# Editing a nanobody against a reverse transcriptase domain-containing protein

The target is a reverse transcriptase domain-containing protein from Bacillota, possibly a single domain of it.

Target sequence: MKWEEVRRIYPDRFVKIQILKAHIEDNVRYIDDLAVVKAFDDEREATRELVRTKDDELVYHTGKEKLEVQIKQIFGFRGAI

Starting nanobody, numbered sequentially along the chain: EVQLVESGGGVVQPGGSLRLSCAASGSISDIVQMAWYRQAPGKQRELVALISIVDLTKSADSVKGRFTISRVNAKDTVYLQMNSLRPEDTALYYCYMRRLRDVTSIKYWGQGTLVTVSS

The two are predicted to dock like this:
Amino acid sequence: MKWEEVRRIYPDRFVKIQILKAHIEDNVRYIDDLAVVKAFDDEREATRELVRTKDDELVYHTGKEKLEVQIKQIFGFRGAI
Amino acid sequence: EVQLVESGGGVVQPGGSLRLSCAASGSISDIVQMAWYRQAPGKQRELVALISIVDLTKSADSVKGRFTISRVNAKDTVYLQMNSLRPEDTALYYCYMRRLRDVTSIKYWGQGTLVTVSS
Repeated sequence: MKWEEVRRIYPDRFVKIQILKAHIEDNVRYIDDLAVVKAFDDEREATRELVRTKDDELVYHTGKEKLEVQIKQIFGFRGAI
Repeated sequence: EVQLVESGGGVVQPGGSLRLSCAASGSISDIVQMAWYRQAPGKQRELVALISIVDLTKSADSVKGRFTISRVNAKDTVYLQMNSLRPEDTALYYCYMRRLRDVTSIKYWGQGTLVTVSS
């Protein structure tokens, strides 16, 4: 599914999503495909599910127009020319 | 290689307060969760508090209302404000961060900062 579709189906809700495909381009992570694991009406339930989040999952809010995970460049590499 | 560095531990009397800080030694991309864990002598490591990328927070029942986790977006820094400290809060406190990599995660742990609550 795309994030825009998730937002239509589950407007203004916390959701736990599974990342199925992603890629990095120009230090930006693009989420190409995802699945909704659970949608929550209750913020307390979403908070409880934080501790159960698997390595391929995250909790996000569909009120946010874009599914963005900030990418920072890890410095410890030096290019030689 | 990124390392997590905790600070702010120390010795404090019961009822006192401490603020723990954790910063990455470099930049970590794709951070989706940050947390504090603790381990007292002879006990298992336990979750103290967790904060998500959408600023949802969860605290252990034993610290609810006394400890507050927070973060600073621009600096990859997470804090634990510890109020009304009790002797049972004595432990080694570990910083934790989870970042996404492809369709899985990498987990980072700090070396810990000691908190002692005594007389």

Every structure here is computed, and every verdict on binding rests on a prediction about the interface rather than a measurement.

## CDR2 and CDR3 side chains

The first variant is I53N+V103T, made on the starting nanobody as the template. Binder I53 rests on target Y60, and binder V103 on target I19. By the model, binding is about as likely as before, so the template stays. Both polar replacements keep the same partners, which suggests that neither spot strictly requires a hydrophobic residue.

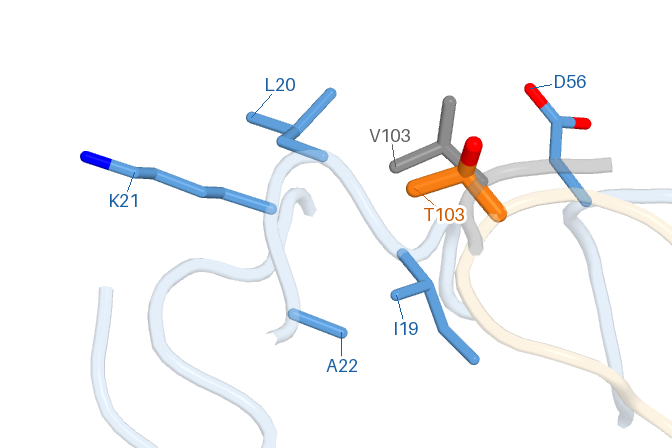
V103T beside target I19 and K21, with the old side chain gray, the new one orange and target residues blue. These views use one predicted model apiece and draw its polar contacts as dashes; the text goes by what most predictions agree on, which may be fewer bonds.

In S52M+L100D, the serine being replaced touches target L50, while the leucine lies against target I19 and V69 and makes a backbone hydrogen bond to target R29. This variant is far less likely to bind, by the model, which finds no reliable placement for it. Burying a carboxylate among hydrophobic residues is probably costly, though the longer methionine could also crowd the interface.

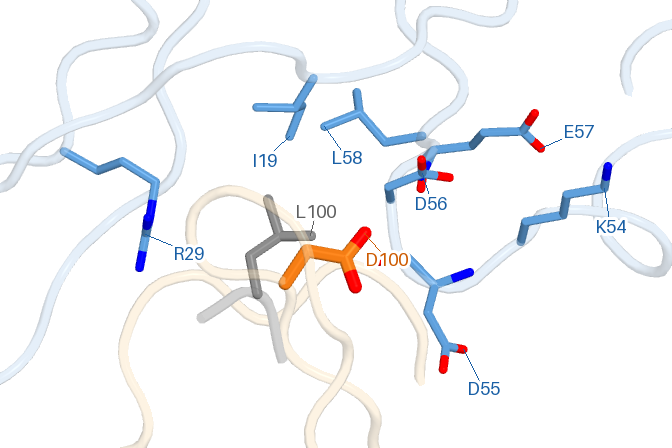
L100D near target I19, R29 and L58, with the variant overlaid on the template's pose.

V54Y+S105R alters a valine that contacts target F14, Y60 and K64 and a serine that hydrogen-bonds to the backbone of target D55. The model rates it less likely to bind and leaves its pose uncertain. Both replacements are much larger, and either may be hard to accommodate.

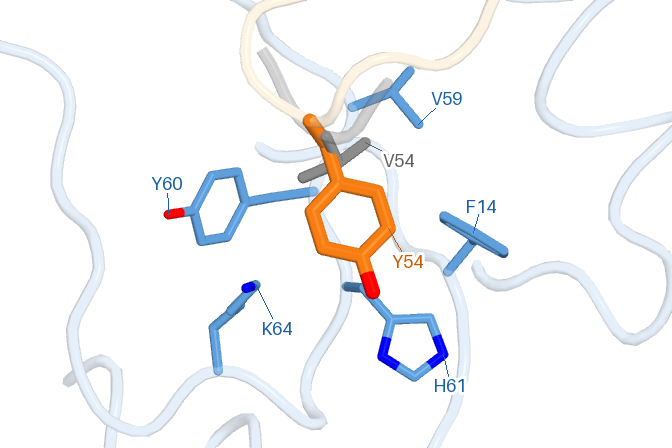
V54Y near target F14, Y60 and K64.

I53F+V54I changes two neighbors that both lean on target Y60, with the valine also reaching target F14 and K64. The pair is more likely to bind, by the model, and becomes the template. Binder F53 now spans target L58, Y60 and V69, while binder I54 keeps only Y60. Binder V32 also picks up target L58. Fuller coverage of this hydrophobic patch is a plausible reason, but the two edits are not tested separately.

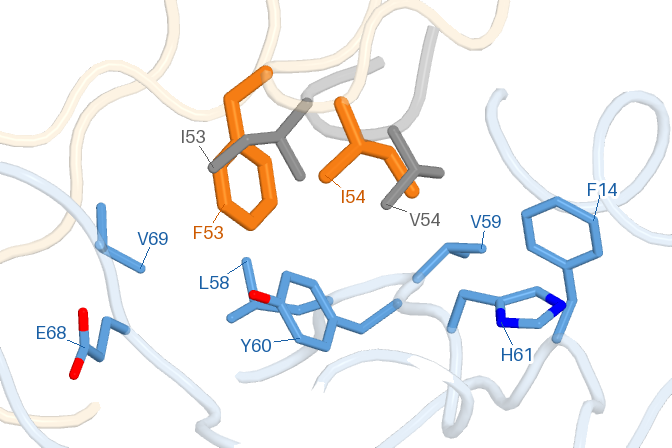
I53F+V54I among target F14, L58, Y60 and V69.

## The target's helical face and the D55 loop

V32L+L50F enlarges binder V32, which touches target L58 and V69, and binder L50, which meets the target's own L50. Binding becomes less likely in the model, and the template is kept. The new residues have the same partners, but binder L56 loses target A46 and binder L100 loses target L58. The added bulk may disturb nearby packing, despite a new backbone hydrogen bond between binder D30 and target Q70.

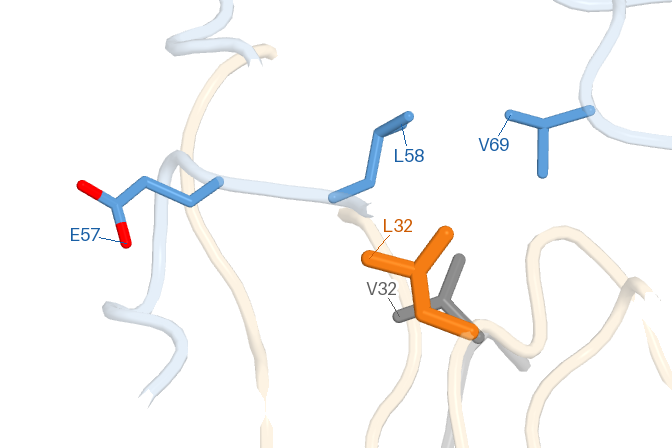
V32L next to target L58 and V69.

L50R+D102G replaces that same binder leucine, along with an aspartate whose backbone bonds to target R29. The model judges this variant less likely to bind. The arginine still touches target L50 and the glycine keeps the bond to R29, but binder S105 loses its backbone-to-backbone bond with target D55. A charged residue may be a poor match for the leucine it faces.

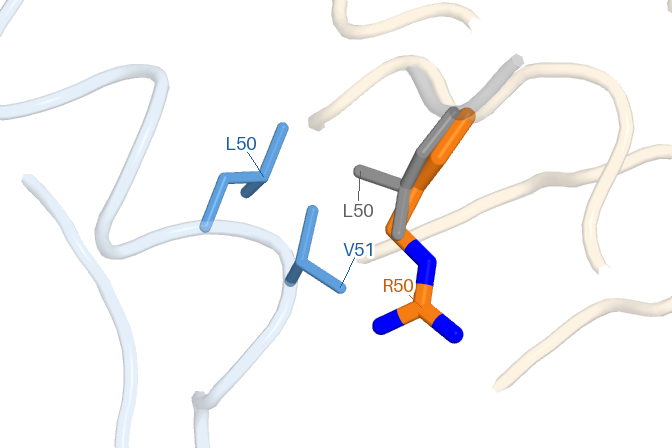
L50R facing target L50 and V51.

T57L+S105N changes a threonine that only grazes target T47 and L50, and the serine bonded to target D55. The result is far less likely to bind, by the model. The pose shifts, and the asparagine touches D55 without the serine's hydrogen bonds. Losing that anchor could explain the drop, although the leucine may contribute.

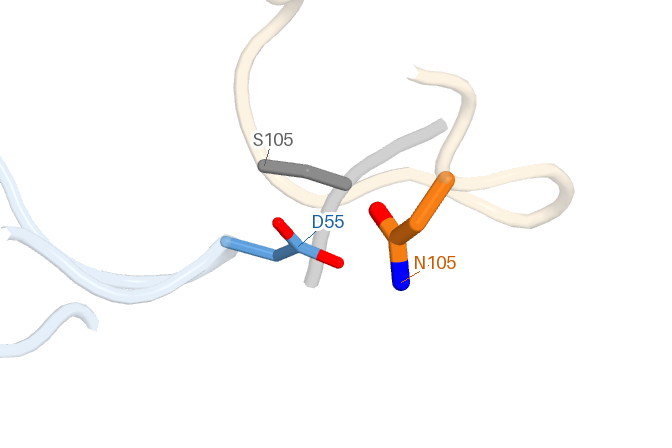
S105N beside target D55.

T57I+D102G revisits the threonine near target T47 and L50 and the aspartate bonded to target R29. By the model, this combination is more likely to bind, and both edits enter the template. The isoleucine still only brushes the helix, the glycine keeps the backbone bond, and binder framework residue D76 gains contact with target K72. These contacts do little to explain the gain. They come with the same glycine as in L50R+D102G, however, which makes the arginine the likelier cause of that earlier loss.

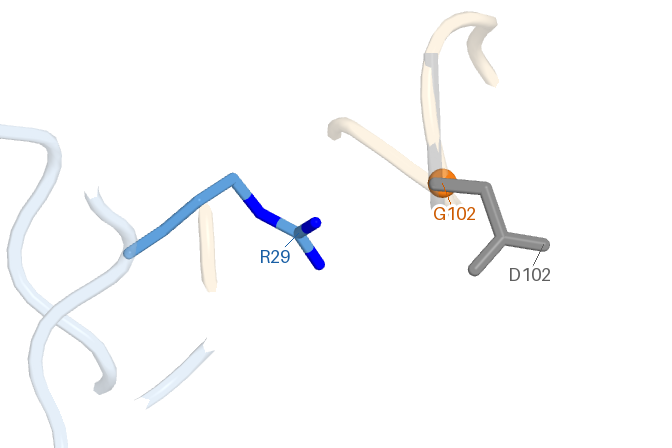
D102G beside target R29.

## CDR3 and the hydrophobic patch

R98T+G102R removes an arginine that hydrogen-bonds to the backbone of target K54, D55 and E57, and replaces the glycine bonded to target R29. The model finds it far less likely to bind and gives no dependable pose. Threonine is probably too short to reproduce the arginine's bonds, and the new arginine could also be repelled by R29.

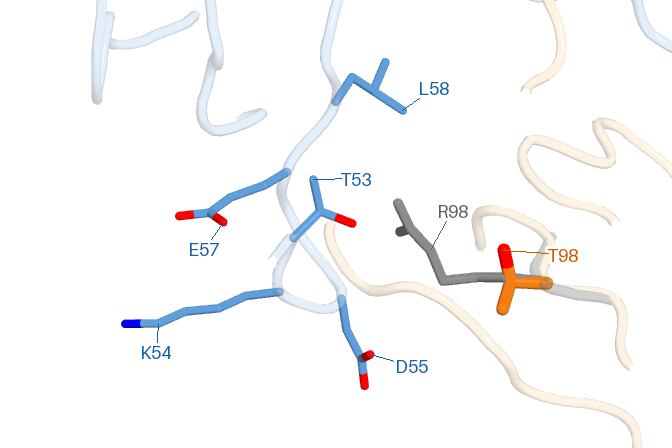
R98T near target K54, D55 and E57, with the variant overlaid on the template's pose.

L56K+L100D puts charges in place of two binder leucines. The first contacts target F14, E43 and L50, and the second target I19, R29, L58 and V69. Binding is far less likely, by the model, and no convincing pose emerges. Both variants carrying L100D fare this way, pointing to a need for hydrophobic packing there, though each includes a second edit.

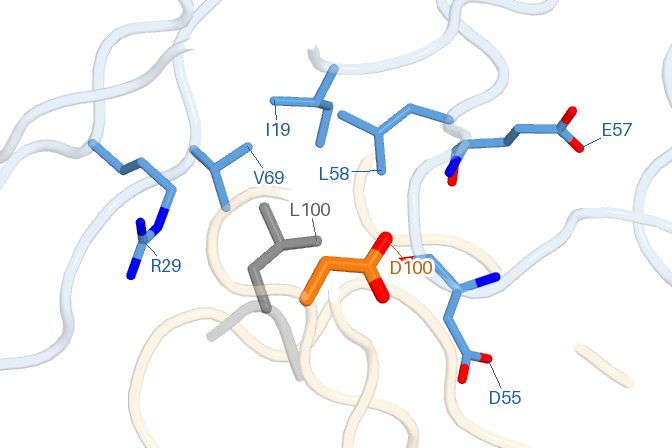
L100D near target I19, R29, L58 and V69, with the variant overlaid on the template's pose.

S27T+F53L changes a serine that hardly reaches target I74 and the phenylalanine on target L58, Y60 and V69. The modelled likelihood of binding holds steady, and the template stays. The leucine retains Y60 and V69, while the threonine meets target K72. An aromatic ring thus seems dispensable at binder position 53, unless the threonine offsets its loss.

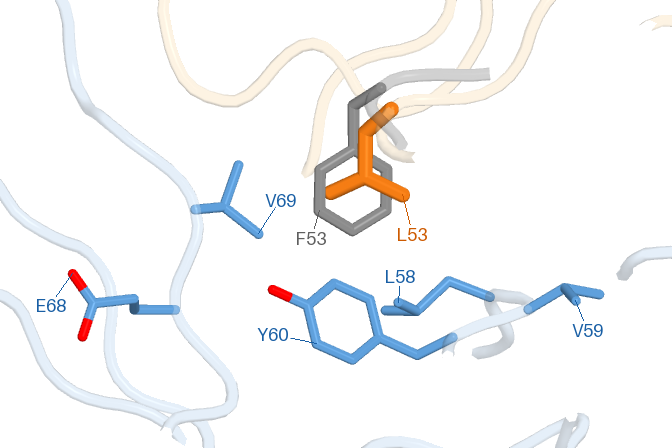
F53L against target L58, Y60 and V69.

## The rim of the interface

K58I+G102I replaces a lysine lying on target T47 and V51 and the glycine whose backbone bonds to target R29. This variant is more likely to bind, by the model, and takes over as the template. Binder I58 contacts target T47, R48 and V51. Binder I102 reaches target A22 and I24, and binder R101 now makes a backbone bond to R29. Added hydrophobic contact may help, as may removing a positive charge near target R48, but the edits' shares cannot be separated.

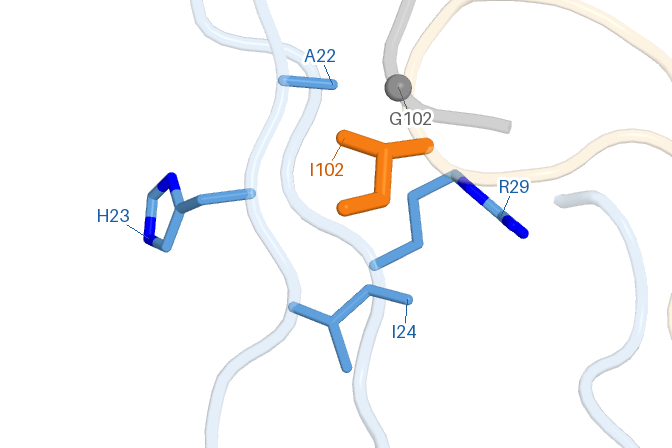
G102I near target A22, I24 and R29.

I28T+I58L changes one isoleucine that skims target K72 and another that sits on target T47, R48 and V51. The model sees about the same chance of binding, so neither edit is adopted. The threonine remains peripheral and the leucine touches only T47, suggesting that the full set of helix contacts is not essential.

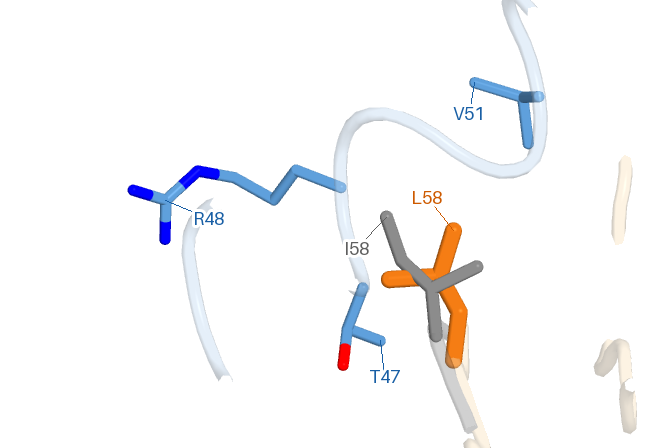
I58L beside target T47, R48 and V51.

R101V+V103T replaces the arginine whose backbone bonds to target R29 and the valine on target I19 and K21. Binding is neither more nor less likely, by the model. The new valine scarcely meets R29, while the threonine keeps both partners, probably because its shape resembles the residue it replaces.

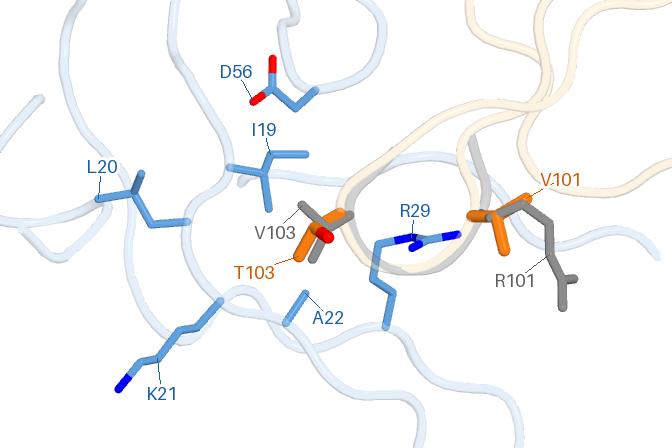
R101V+V103T near target I19, K21 and R29.

V32W+I58T alters the valine on target L58 and V69 and the isoleucine on target T47, R48 and V51. By the model, it is far less likely to bind. The pose moves, the tryptophan keeps only target L58, and the threonine nearly loses the helix. Binder F53 separates from target L58 and V69, and binder L100 from V69. Tryptophan may wedge the patch apart, consistent with the loss seen with V32L+L50F, though weaker packing by threonine could matter too.

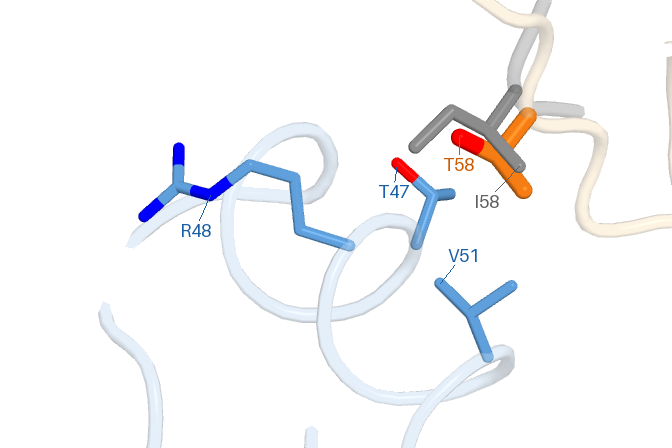
I58T beside target T47, R48 and V51.

S27D+R101K changes a serine at the fringe of target K72 and the arginine bonded to target R29. The model's verdict on binding is essentially unchanged, and the template remains. The aspartate finds no stable partner, and the lysine preserves the bond, which uses only its backbone.

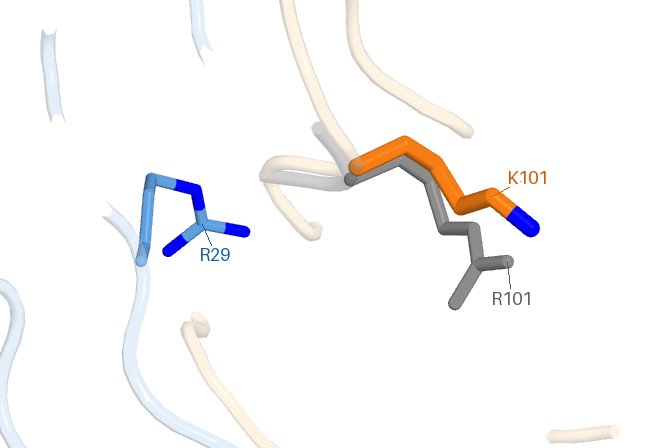
R101K beside target R29.

R101L+I102E replaces that arginine and the isoleucine on target A22 and I24. This variant is about as likely to bind as the template, by the model, and is set aside. The leucine keeps the backbone bond to target R29, and the glutamate lies along target H23 and I24. This edge appears to tolerate charge, so hydrophobicity at binder position 102 is probably not required.

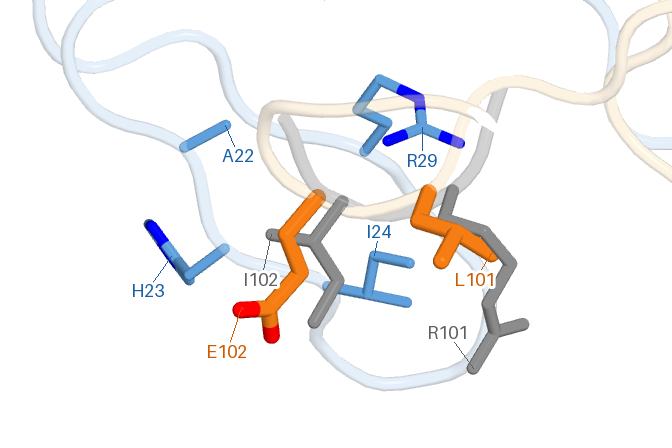
R101L+I102E near target A22, H23, I24 and R29.

R101K+I102V makes milder changes to the same residues, next to target R29, A22 and I24. The predicted chance of binding stays level, as does the choice of template. The valine keeps A22, and both new residues bond to R29 through their backbones, again suggesting that side-chain identity matters little here.

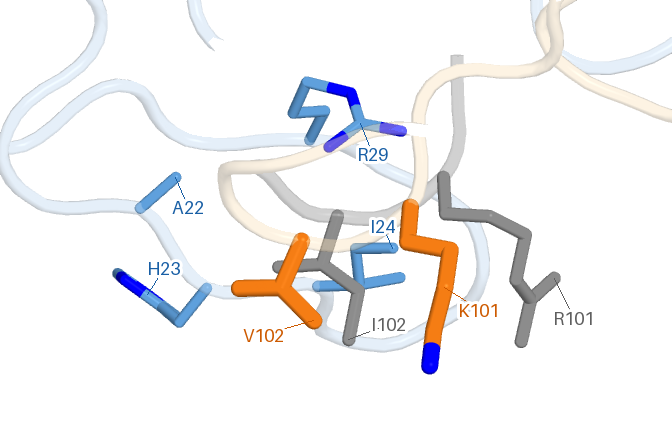
R101K+I102V near target A22, I24 and R29.

## The assembled interface

The best design overall is the template reached with K58I+G102I. Relative to the start, it carries I53F+V54I+T57I+K58I+D102I. It is far more likely to bind, by the model, and its interface is predicted with confidence.

Final sequence: EVQLVESGGGVVQPGGSLRLSCAASGSISDIVQMAWYRQAPGKQRELVALISFIDLIISADSVKGRFTISRVNAKDTVYLQMNSLRPEDTALYYCYMRRLRIVTSIKYWGQGTLVTVSS

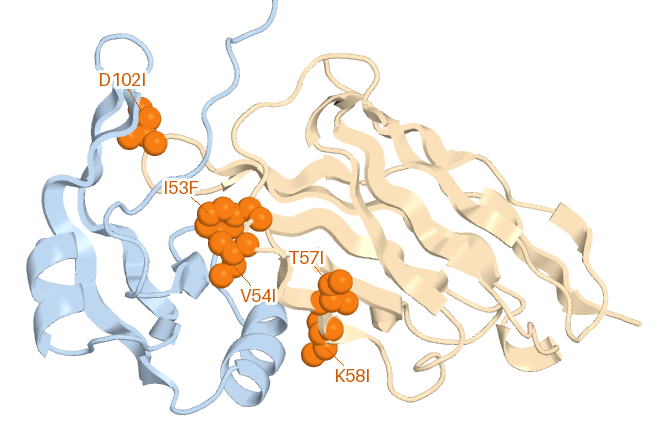
The whole final complex, with the target pale blue, the binder pale orange and side chains that differ from the start shown as orange spheres.

The predictions favor hydrophobic coverage of target I19, L58, Y60 and V69. On the binder, that means a compact valine at 32, phenylalanine or leucine at 53, isoleucine at 54 and leucine at 100. Against the target's helical face, from E43 to V51, they favor binder leucines at 50 and 56 and isoleucine or leucine at 58, with isoleucine at 57 just beside it.

The modelled polar anchors are worth preserving. Binder R98 and S105 bond to the target backbone around D55, while binder K107, D30 and D76 form salt bridges with target D55, R29 and K72, respectively. Those salt bridges are never tested by an edit. Binder positions 27, 28 and 101 to 103 appear more permissive.

Because edits come in pairs, blame for each loss remains an inference. With that caveat, the predictions favor avoiding charge at binder positions 50, 56 and 100, extra bulk at 32 and 50, and replacement of R98 or S105.